The target is a MoaD/ThiS family protein from a Gammaproteobacteria bacterium, and the binder is a nanobody.

Target sequence: MAVVILQSDFARRHTGGQTTLEVNASDYGSLLAVLDRRYPGLAVSLGVGMAVAIDGEIFPTPLLQAVGPDSEVHFLPVIGGG

Starting nanobody: QVQLVESGGGLVQPGGSLRLSCAASGISFIIIAMGWYRQAPGKQRELVARSLATGRTKYADSVKGRFTISRDNDKSTVYLQMNSLKPEDTAVYYCNILPYSEAYGVLGHSWGQGTQVTVSS

The predicted pose of the binder on its target:
């Protein structure tokens, strides 16, 4: 399963403090759908003020990016302009 | 800003080994990914190996079984052990990291200056 990594403050507010989530999905869009089903409203919260890194690459428009069972997805708060 | 210090390149005979190292320093940051790319003359830069935050690794098919990436998070250092070197491995090898700073956010990828690896008899 892919691993989703969240910052602690975000996780405290939205996932009950869970900073690491395992998700079975084949792309970023499907990953968001799975997360939103587990935590209603999470997809909206993840869509604001976040940079997305998939397997160590930043994707400004990640919707169709592939996600595999060994993938690591970071949601990283955008600062300063955030 | 993140600074990268590379070492370990050189000239080696086919079948030989080299160990590359790259230390990252600068503002306090979390390392999302560290790794190595290479560029041979006339070719595009390609990923060789990458170590992700959880310790998951990725390798180019051409180096699997011969190269091993490892990292020391306490020293913000990544290593590439290169065994069974072939002439086709001749390239400039570049260290790369993706840092994240709680103070400054996403800083983008940082690259080393590159170190030459030459495999020739």
């Amino acid at each position: 399963m892919a691993v989703v990594i969240l910052q602690s403050d975000f996780a405290r507010r939205h996932t009950g403090g869970q900073t690491t989530l395992e998700v079975n999905a084949s792309d970023y869009g499907s990953l968001l759908a799975v997360l939103d089903r587990r935590y209603p409203g999470l997809a909206v919260s993840l869509g604001v003020g976040m940079a997305v890194a998939i397997d160590g690459e930043i994707f400004p428009t990640p919707l169709l990016q592939a996600v595999g069972p060994d993938s690591e997805v970071h949601f990283l708060p955008v600062i300063g302009g955030g | 800003q993140v600074q990268l210090v590379e070492s370990g390149g050189g000239l080696v005979q086919p079948g030989g080994s080299l160990r590359l190292s790259c230390a990252a320093s600068g503002i306090s940051f979390i390392i999302i990914a560290m790794g190595w790319y290479r560029q041979a003359p006339g070719k595009q830069r390609e990923l060789v190996a990458r170590s992700l935050a959880t310790g998951r690794t990725k390798y180019a098919d051409s180096v699997k079984g011969r190269f091993t990436i490892s990292r020391d998070n306490d020293k913000s250092t990544v290593y590439l052990q290169m065994n069974s070197l072939k002439p086709e491995d001749t390239a400039v090898y570049y260290c790369n990291i993706l840092p994240y700073s709680e103070a400054y956010g996403v800083l983008g990828h940082s690259w080393g200056q590159g170190t030459q690896v030459t495999v020739s008899s």

All structures and binding outcomes here come from computation, not measurement. Residues are numbered sequentially along each chain, not by an antibody scheme.

The binder's CDR2 faces an acidic patch. R50 and K58 form salt bridges with target E57 and D55, L52 lies against target D55 and E72, A53 and T54 hydrogen-bond to target E72, and R56 reaches target V3, D70 and S71. In CDR1, I32 rests on target H74 and L76. In CDR3, L98 covers target G56 and I58, V106 meets target I58 and L76, and Y100 lies across target Q7, L76 and P77.

## Mutant 1: A53R/E102Q

If A53R/E102Q is applied, binding is predicted to go up. In CDR2, R53 keeps alanine's backbone hydrogen bond to target E72 and adds contact with target H74. In CDR3, Q102 only grazes the target, as glutamate did. Both substitutions make the binder more positive, which may suit this acidic surface, but their effects are not separated. The pair becomes the running best.

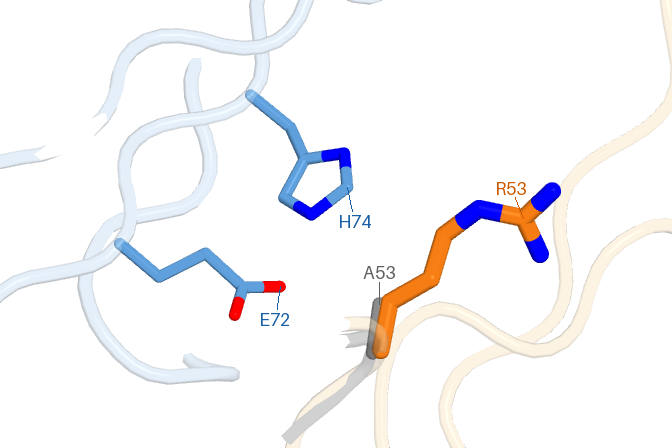
A53R beside target E72 and H74, with the old side chain gray, the new one orange and target residues blue. Each close-up shows one of several predicted models, with close polar atoms joined by dashes; the discussion ignores those that don't recur across predictions.

## Mutant 2: L107I

Consider L107I, which is expected to leave binding about the same. Neither side chain at this CDR3 position makes lasting contact with the target here, so the change of shape probably matters little. L107 stays.

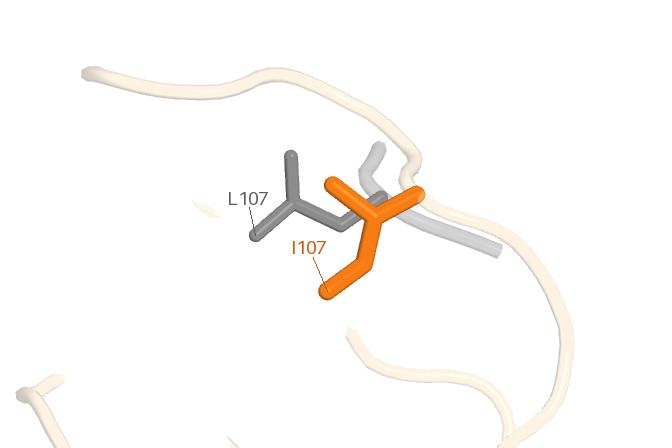
L107I, with no target residue close enough to draw.

## Mutant 3: A33S/Y100R

Should A33S/Y100R be adopted, the target is predicted to be held far more weakly, and the mutant cannot be placed reliably. Binder A33 only brushes target G56, whereas Y100 covers target Q7, L76 and P77 and hydrogen-bonds to the P77 backbone. Losing the ring is the likelier cause, though the pair cannot prove it. Neither is kept.

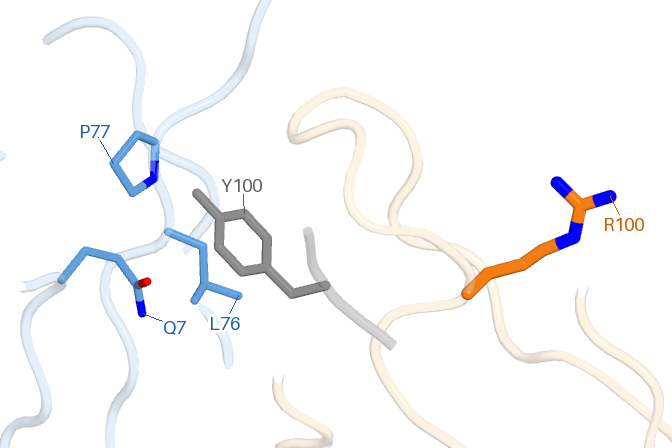
Y100R overlaid on the earlier design's pose, with target Q7, L76 and P77.

## Mutant 4: L98Y

If L98Y is applied, predicted binding falls sharply. Leucine fits against target G56 and I58, while tyrosine leaves I58 for E57. Binder Y100 also loses target Q7, and binder H109 loses a hydrogen bond to the target G56 backbone. The ring seems too bulky for this spot, and L98 stays.

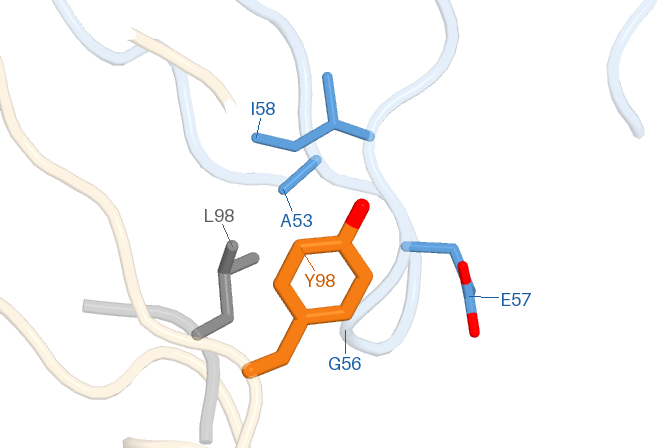
L98Y with target A53, G56, E57 and I58.

## Mutant 5: I32E/Y100V

Consider I32E/Y100V, which greatly worsens modelled binding and yields no trustworthy pose. Binder I32 and Y100 both cover target L76. Glutamate would bring a charge to that nonpolar surface, and valine lacks tyrosine's reach, so either could be responsible. Both are dropped.

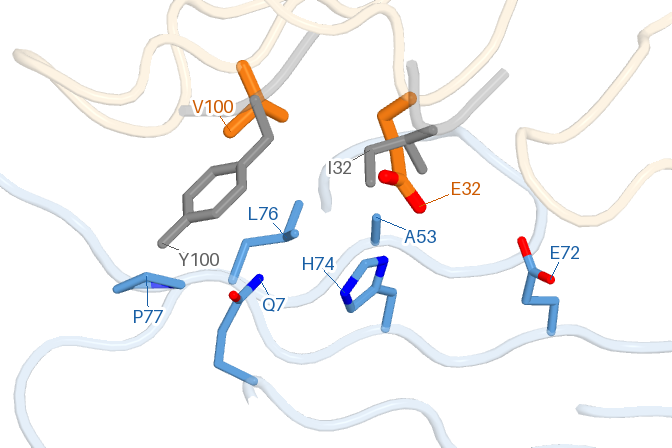
I32E/Y100V with target Q7, H74, L76 and P77.

## Mutant 6: L52S/Q102I

Should L52S/Q102I be adopted, the expected hold is far weaker, with the pose left uncertain. Binder L52 lies against target D55 and E72, and serine is probably too small to fill that space. Q102 only skims target D9 and I79, making it the lesser suspect. The running best stands.

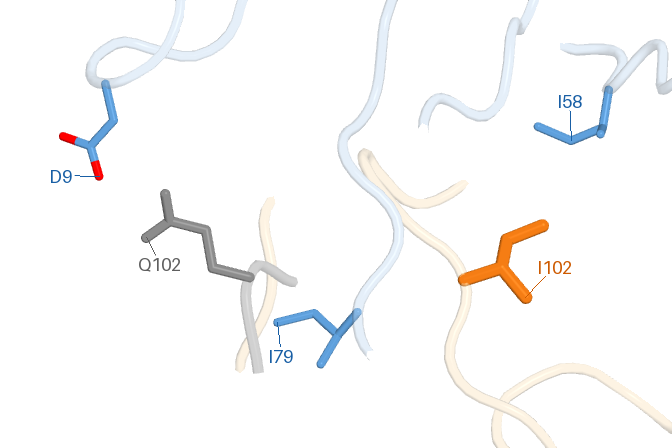
Q102I overlaid on the earlier design's pose, with target D9, I58 and I79.

## Mutant 7: R53N

If R53N is applied, binding is predicted to go down. Asparagine keeps the backbone bond to target E72 and the contact with H74, and binder R56 even gains contacts, so these do not explain the drop. Arginine's charge may help at a distance on this acidic face. R53 stays.

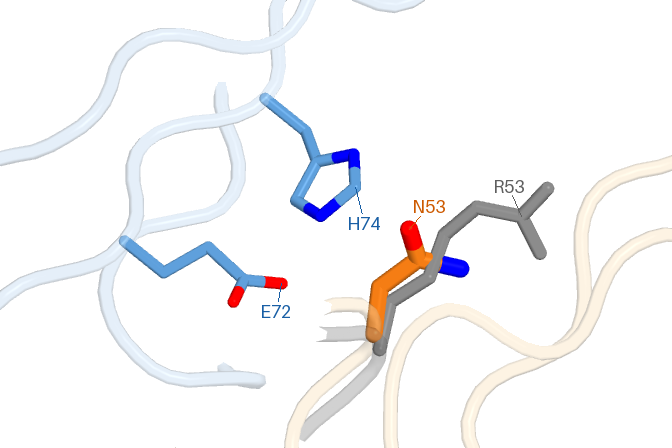
R53N with target E72 and H74.

## Mutant 8: L52Q/L98R

Consider L52Q/L98R, which makes computed binding much worse and leaves no dependable placement. Two binder leucines, one against target D55 and E72 and the other against G56 and I58, become polar or charged together. Lost nonpolar contact is a plausible cause at either site. Neither is kept.

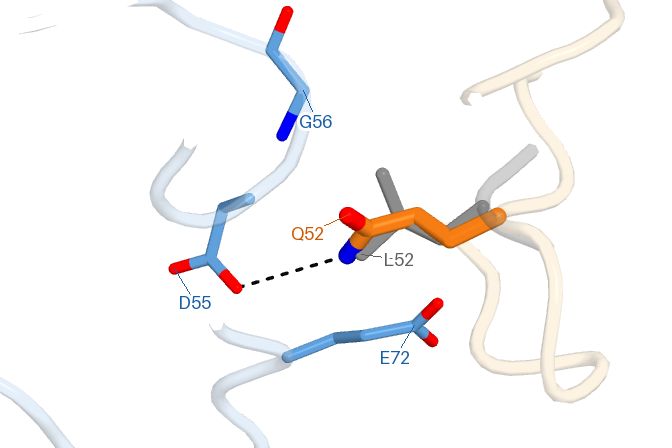
L52Q with target D55, G56 and E72.

## Mutant 9: P99G

Should P99G be adopted, the target is predicted to be held more tightly. Neither residue makes sustained target contact, and the binder loses R50's salt bridge to target E57 and H109's bond to target G56. The contacts do not explain the gain, but glycine may let CDR3 settle more comfortably between L98 and Y100. P99G joins the running best.

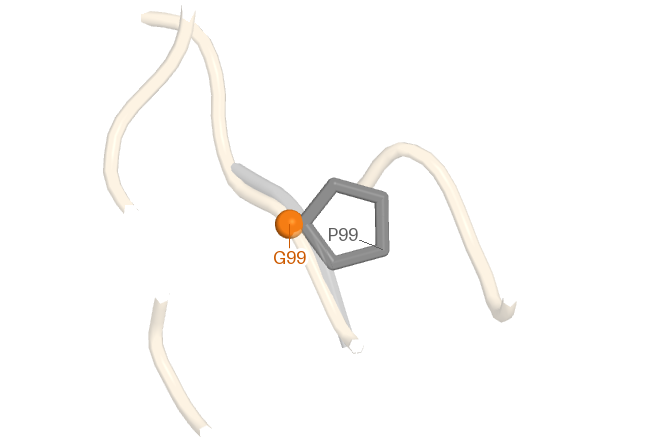
P99G, with no target residue near enough to show.

## Mutant 10: R56K/V106I

If R56K/V106I is applied, predicted binding stays roughly flat. Lysine keeps arginine's contacts with target D70 but loses M1 and V3. Binder I106 withdraws from target I58 and L76, while L107 moves onto target A51 and I58 and G105 forms a backbone bond with target I79. Gains and losses may cancel. The pair is not carried forward.

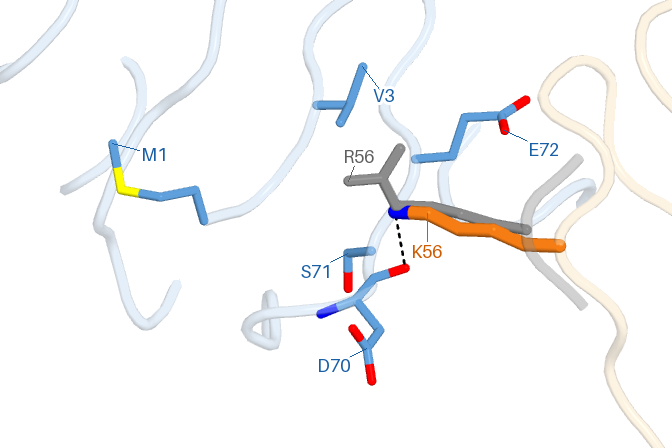
R56K with target M1, V3, D70, S71 and E72.

## Mutant 11: R53G/R56L

Consider R53G/R56L, which is expected to weaken binding greatly. Binder G53 retains the backbone bond to target E72 but loses H74. L56 still touches target D70, without arginine's backbone hydrogen bonds or its contact with V3. Removing two positive charges beside acidic residues probably adds to the cost. Both arginines stay.

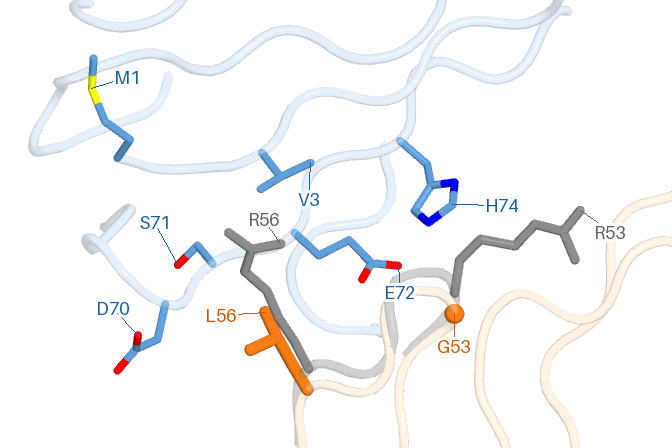
R53G/R56L with target M1, V3, D70, E72 and H74.

## Mutant 12: L52K/S101G

Should L52K/S101G be adopted, the modelled hold is far weaker. Lysine keeps leucine's contacts and adds a salt bridge to target D55 and a bond to the D70 backbone, while G101 gives up only a faint touch on target I79. However, binder R56 loses its own D70 bond and K58 no longer lies against D55. Lysine may be competing with its neighbours, though a looser CDR3 could also contribute. Neither is kept.

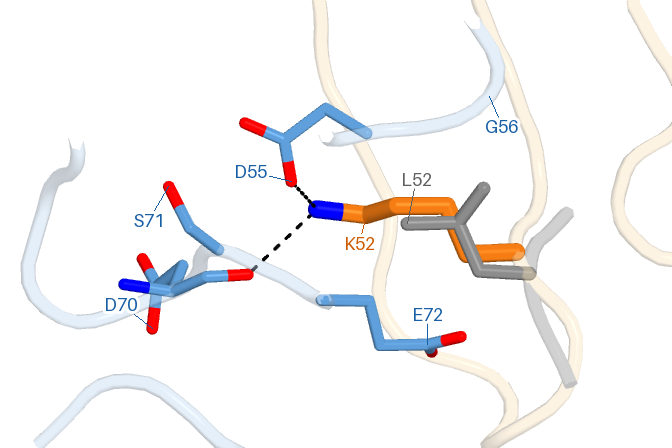
L52K with target D55, G56, D70, S71 and E72.

## Mutant 13: R53V/Q102E

If R53V/Q102E is applied, binding is expected to go down. Valine trades target H74 for I5, and E102 keeps the hydrogen bond that Q102 now makes to target Q7. Binder L98 loses target G56, and Y100 loses target Q7. The pair also undoes the charge gained in mutant 1, which may explain part of the decline. It is set aside.

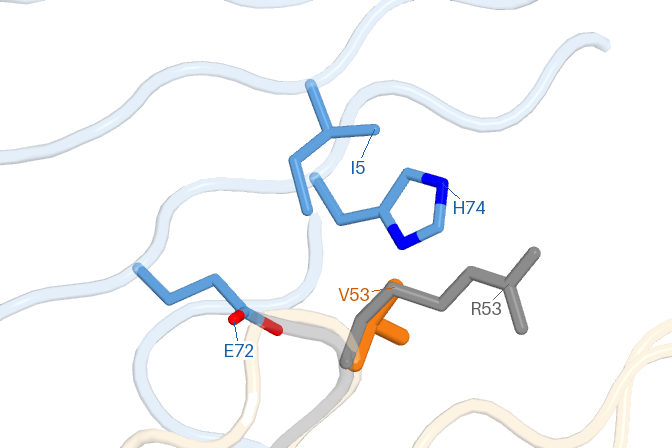
R53V with target I5, E72 and H74.

## Mutant 14: V106G

Consider V106G, which worsens predicted binding. Valine covers target I58 and L76, whereas glycine only grazes I79. Binder L107 picks up target A51, but this apparently cannot replace the lost nonpolar cover. V106 stays.

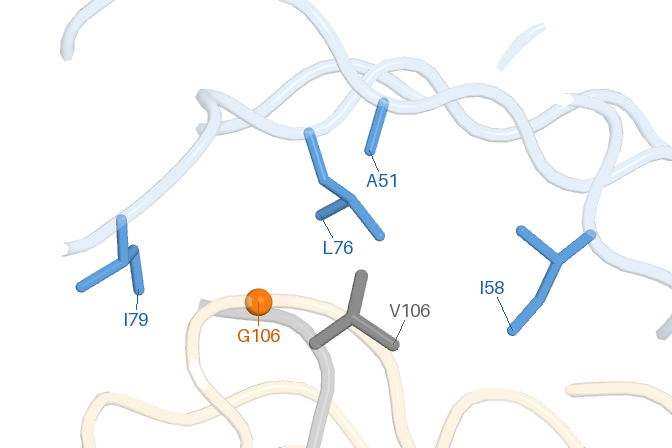
V106G with target A51, I58, L76 and I79.

## Mutant 15: Y100R

Should Y100R be adopted alone, the target is predicted to be held far more weakly. Arginine retains contact with target L76 but loses Q7, P77 and the hydrogen bond to the P77 backbone. The site appears to want tyrosine's broad ring, and this substitution could account for mutant 3 by itself. Y100 stays.

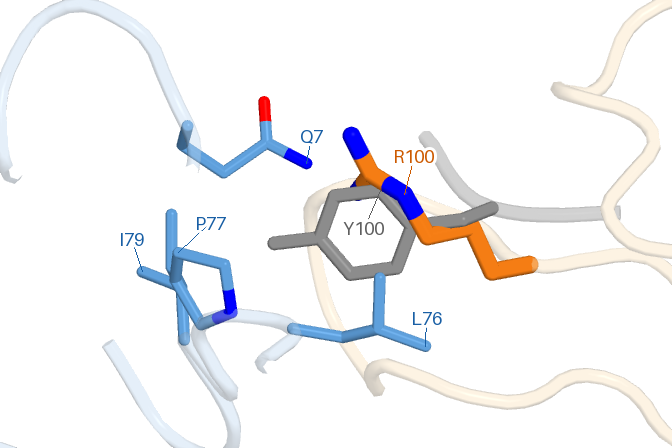
Y100R with target Q7, L76, P77 and I79.

## Mutant 16: I30Q/Y104I

If I30Q/Y104I is applied, computed binding goes up. In CDR1, glutamine turns a glancing contact with target Q7 into a hydrogen bond. Binder I104 only brushes target I79, as tyrosine did, but CDR3 rearranges: G105 bonds backbone to backbone with I79, and L107 settles on target A51 and I58 as V106 leaves I58. Either substitution may drive the gain, and both enter the running best.

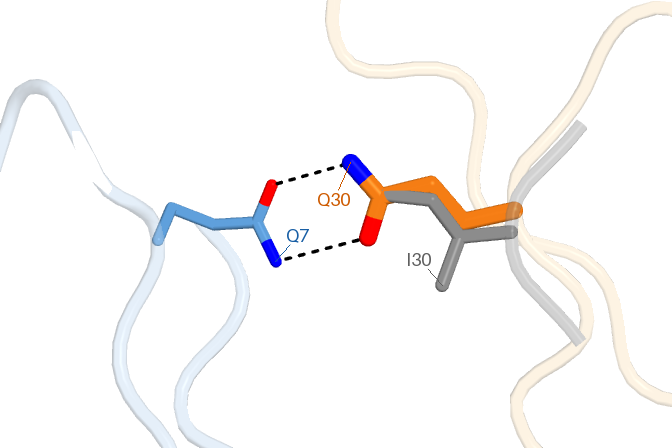
I30Q with target Q7.

## Mutant 17: L107G

Consider L107G, which is predicted to worsen binding. Unlike in mutant 2, this leucine now covers target A51, I58 and L76. Glycine loses all of that, and binder G105's bond to target I79 goes too. V106 returns to target I58 and L76, seemingly an incomplete replacement. L107 stays.

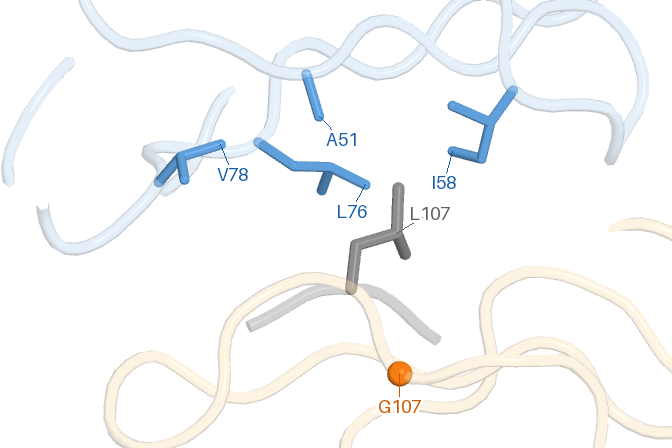
L107G with target A51, I58, L76 and V78.

## Mutant 18: L98F/Y100N

Should L98F/Y100N be adopted, the expected hold is much weaker. Phenylalanine keeps leucine's contacts with target G56 and I58, but asparagine merely skims target L76 and loses Q7 and P77. Binder G105 also loses target I79, and L107 loses target A51. The missing tyrosine is the clearer suspect, although a ring at binder position 98 was also costly in mutant 4. Both are dropped.

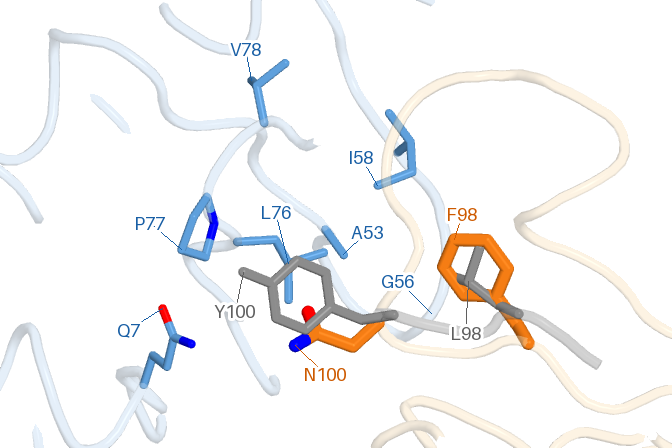
L98F/Y100N with target Q7, G56, I58, L76 and P77.

## Mutant 19: R50Q/R56K

If R50Q/R56K is applied, predicted binding goes down. Glutamine loses arginine's bond to the target D55 backbone and most of its contact with G56, and binder K58's salt bridge to D55 breaks. K56 holds target D70 but leaves V3. R56K was tolerated alongside V106I in mutant 10, so suspicion falls on R50Q, without proof. Neither is kept.

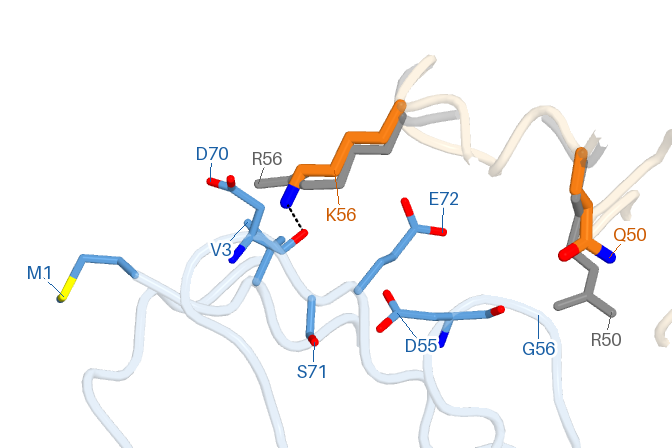
R50Q/R56K with target V3, D55, G56 and D70.

## The final design

The best design overall is mutant 16, which carries I30Q/A53R/P99G/E102Q/Y104I. It is predicted to bind far better than the start, and its interface is modelled with confidence.

Final sequence: QVQLVESGGGLVQPGGSLRLSCAASGISFQIIAMGWYRQAPGKQRELVARSLRTGRTKYADSVKGRFTISRDNDKSTVYLQMNSLKPEDTAVYYCNILGYSQAIGVLGHSWGQGTQVTVSS

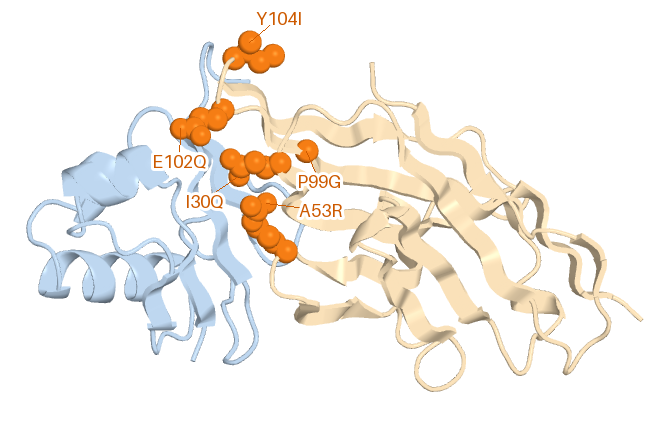
The final complex, with the target pale blue, the binder pale orange and side chains that differ from the start as orange spheres.

## What this target wants

On the nonpolar surface around target A51, I58, L76 and P77, the predictions favor well-fitted hydrophobic side chains: binder I32, a leucine at 98, tyrosine at 100, and an aliphatic residue from 106 or 107, depending on how CDR3 lies. Glycine at binder position 99 is favored despite making no lasting contact. The best design also has hydrogen bonds at the rim, from Q30 to target Q7 and from G105 to target I79.

Along target D55, D70 and E72, the predictions favor a positive CDR2, with R50, R53, K58 and arginine or perhaps lysine at 56, around the hydrogen-bonding T54. Position 52 appears to prefer leucine even among these acids, though it was only ever changed in pairs.

The predictions argue against replacing binder Y100, putting a bulky ring at 98, cutting 106 or 107 down to glycine, or stripping arginines from CDR2. A new salt bridge is no guarantee of a gain, especially when neighbouring contacts are lost with it.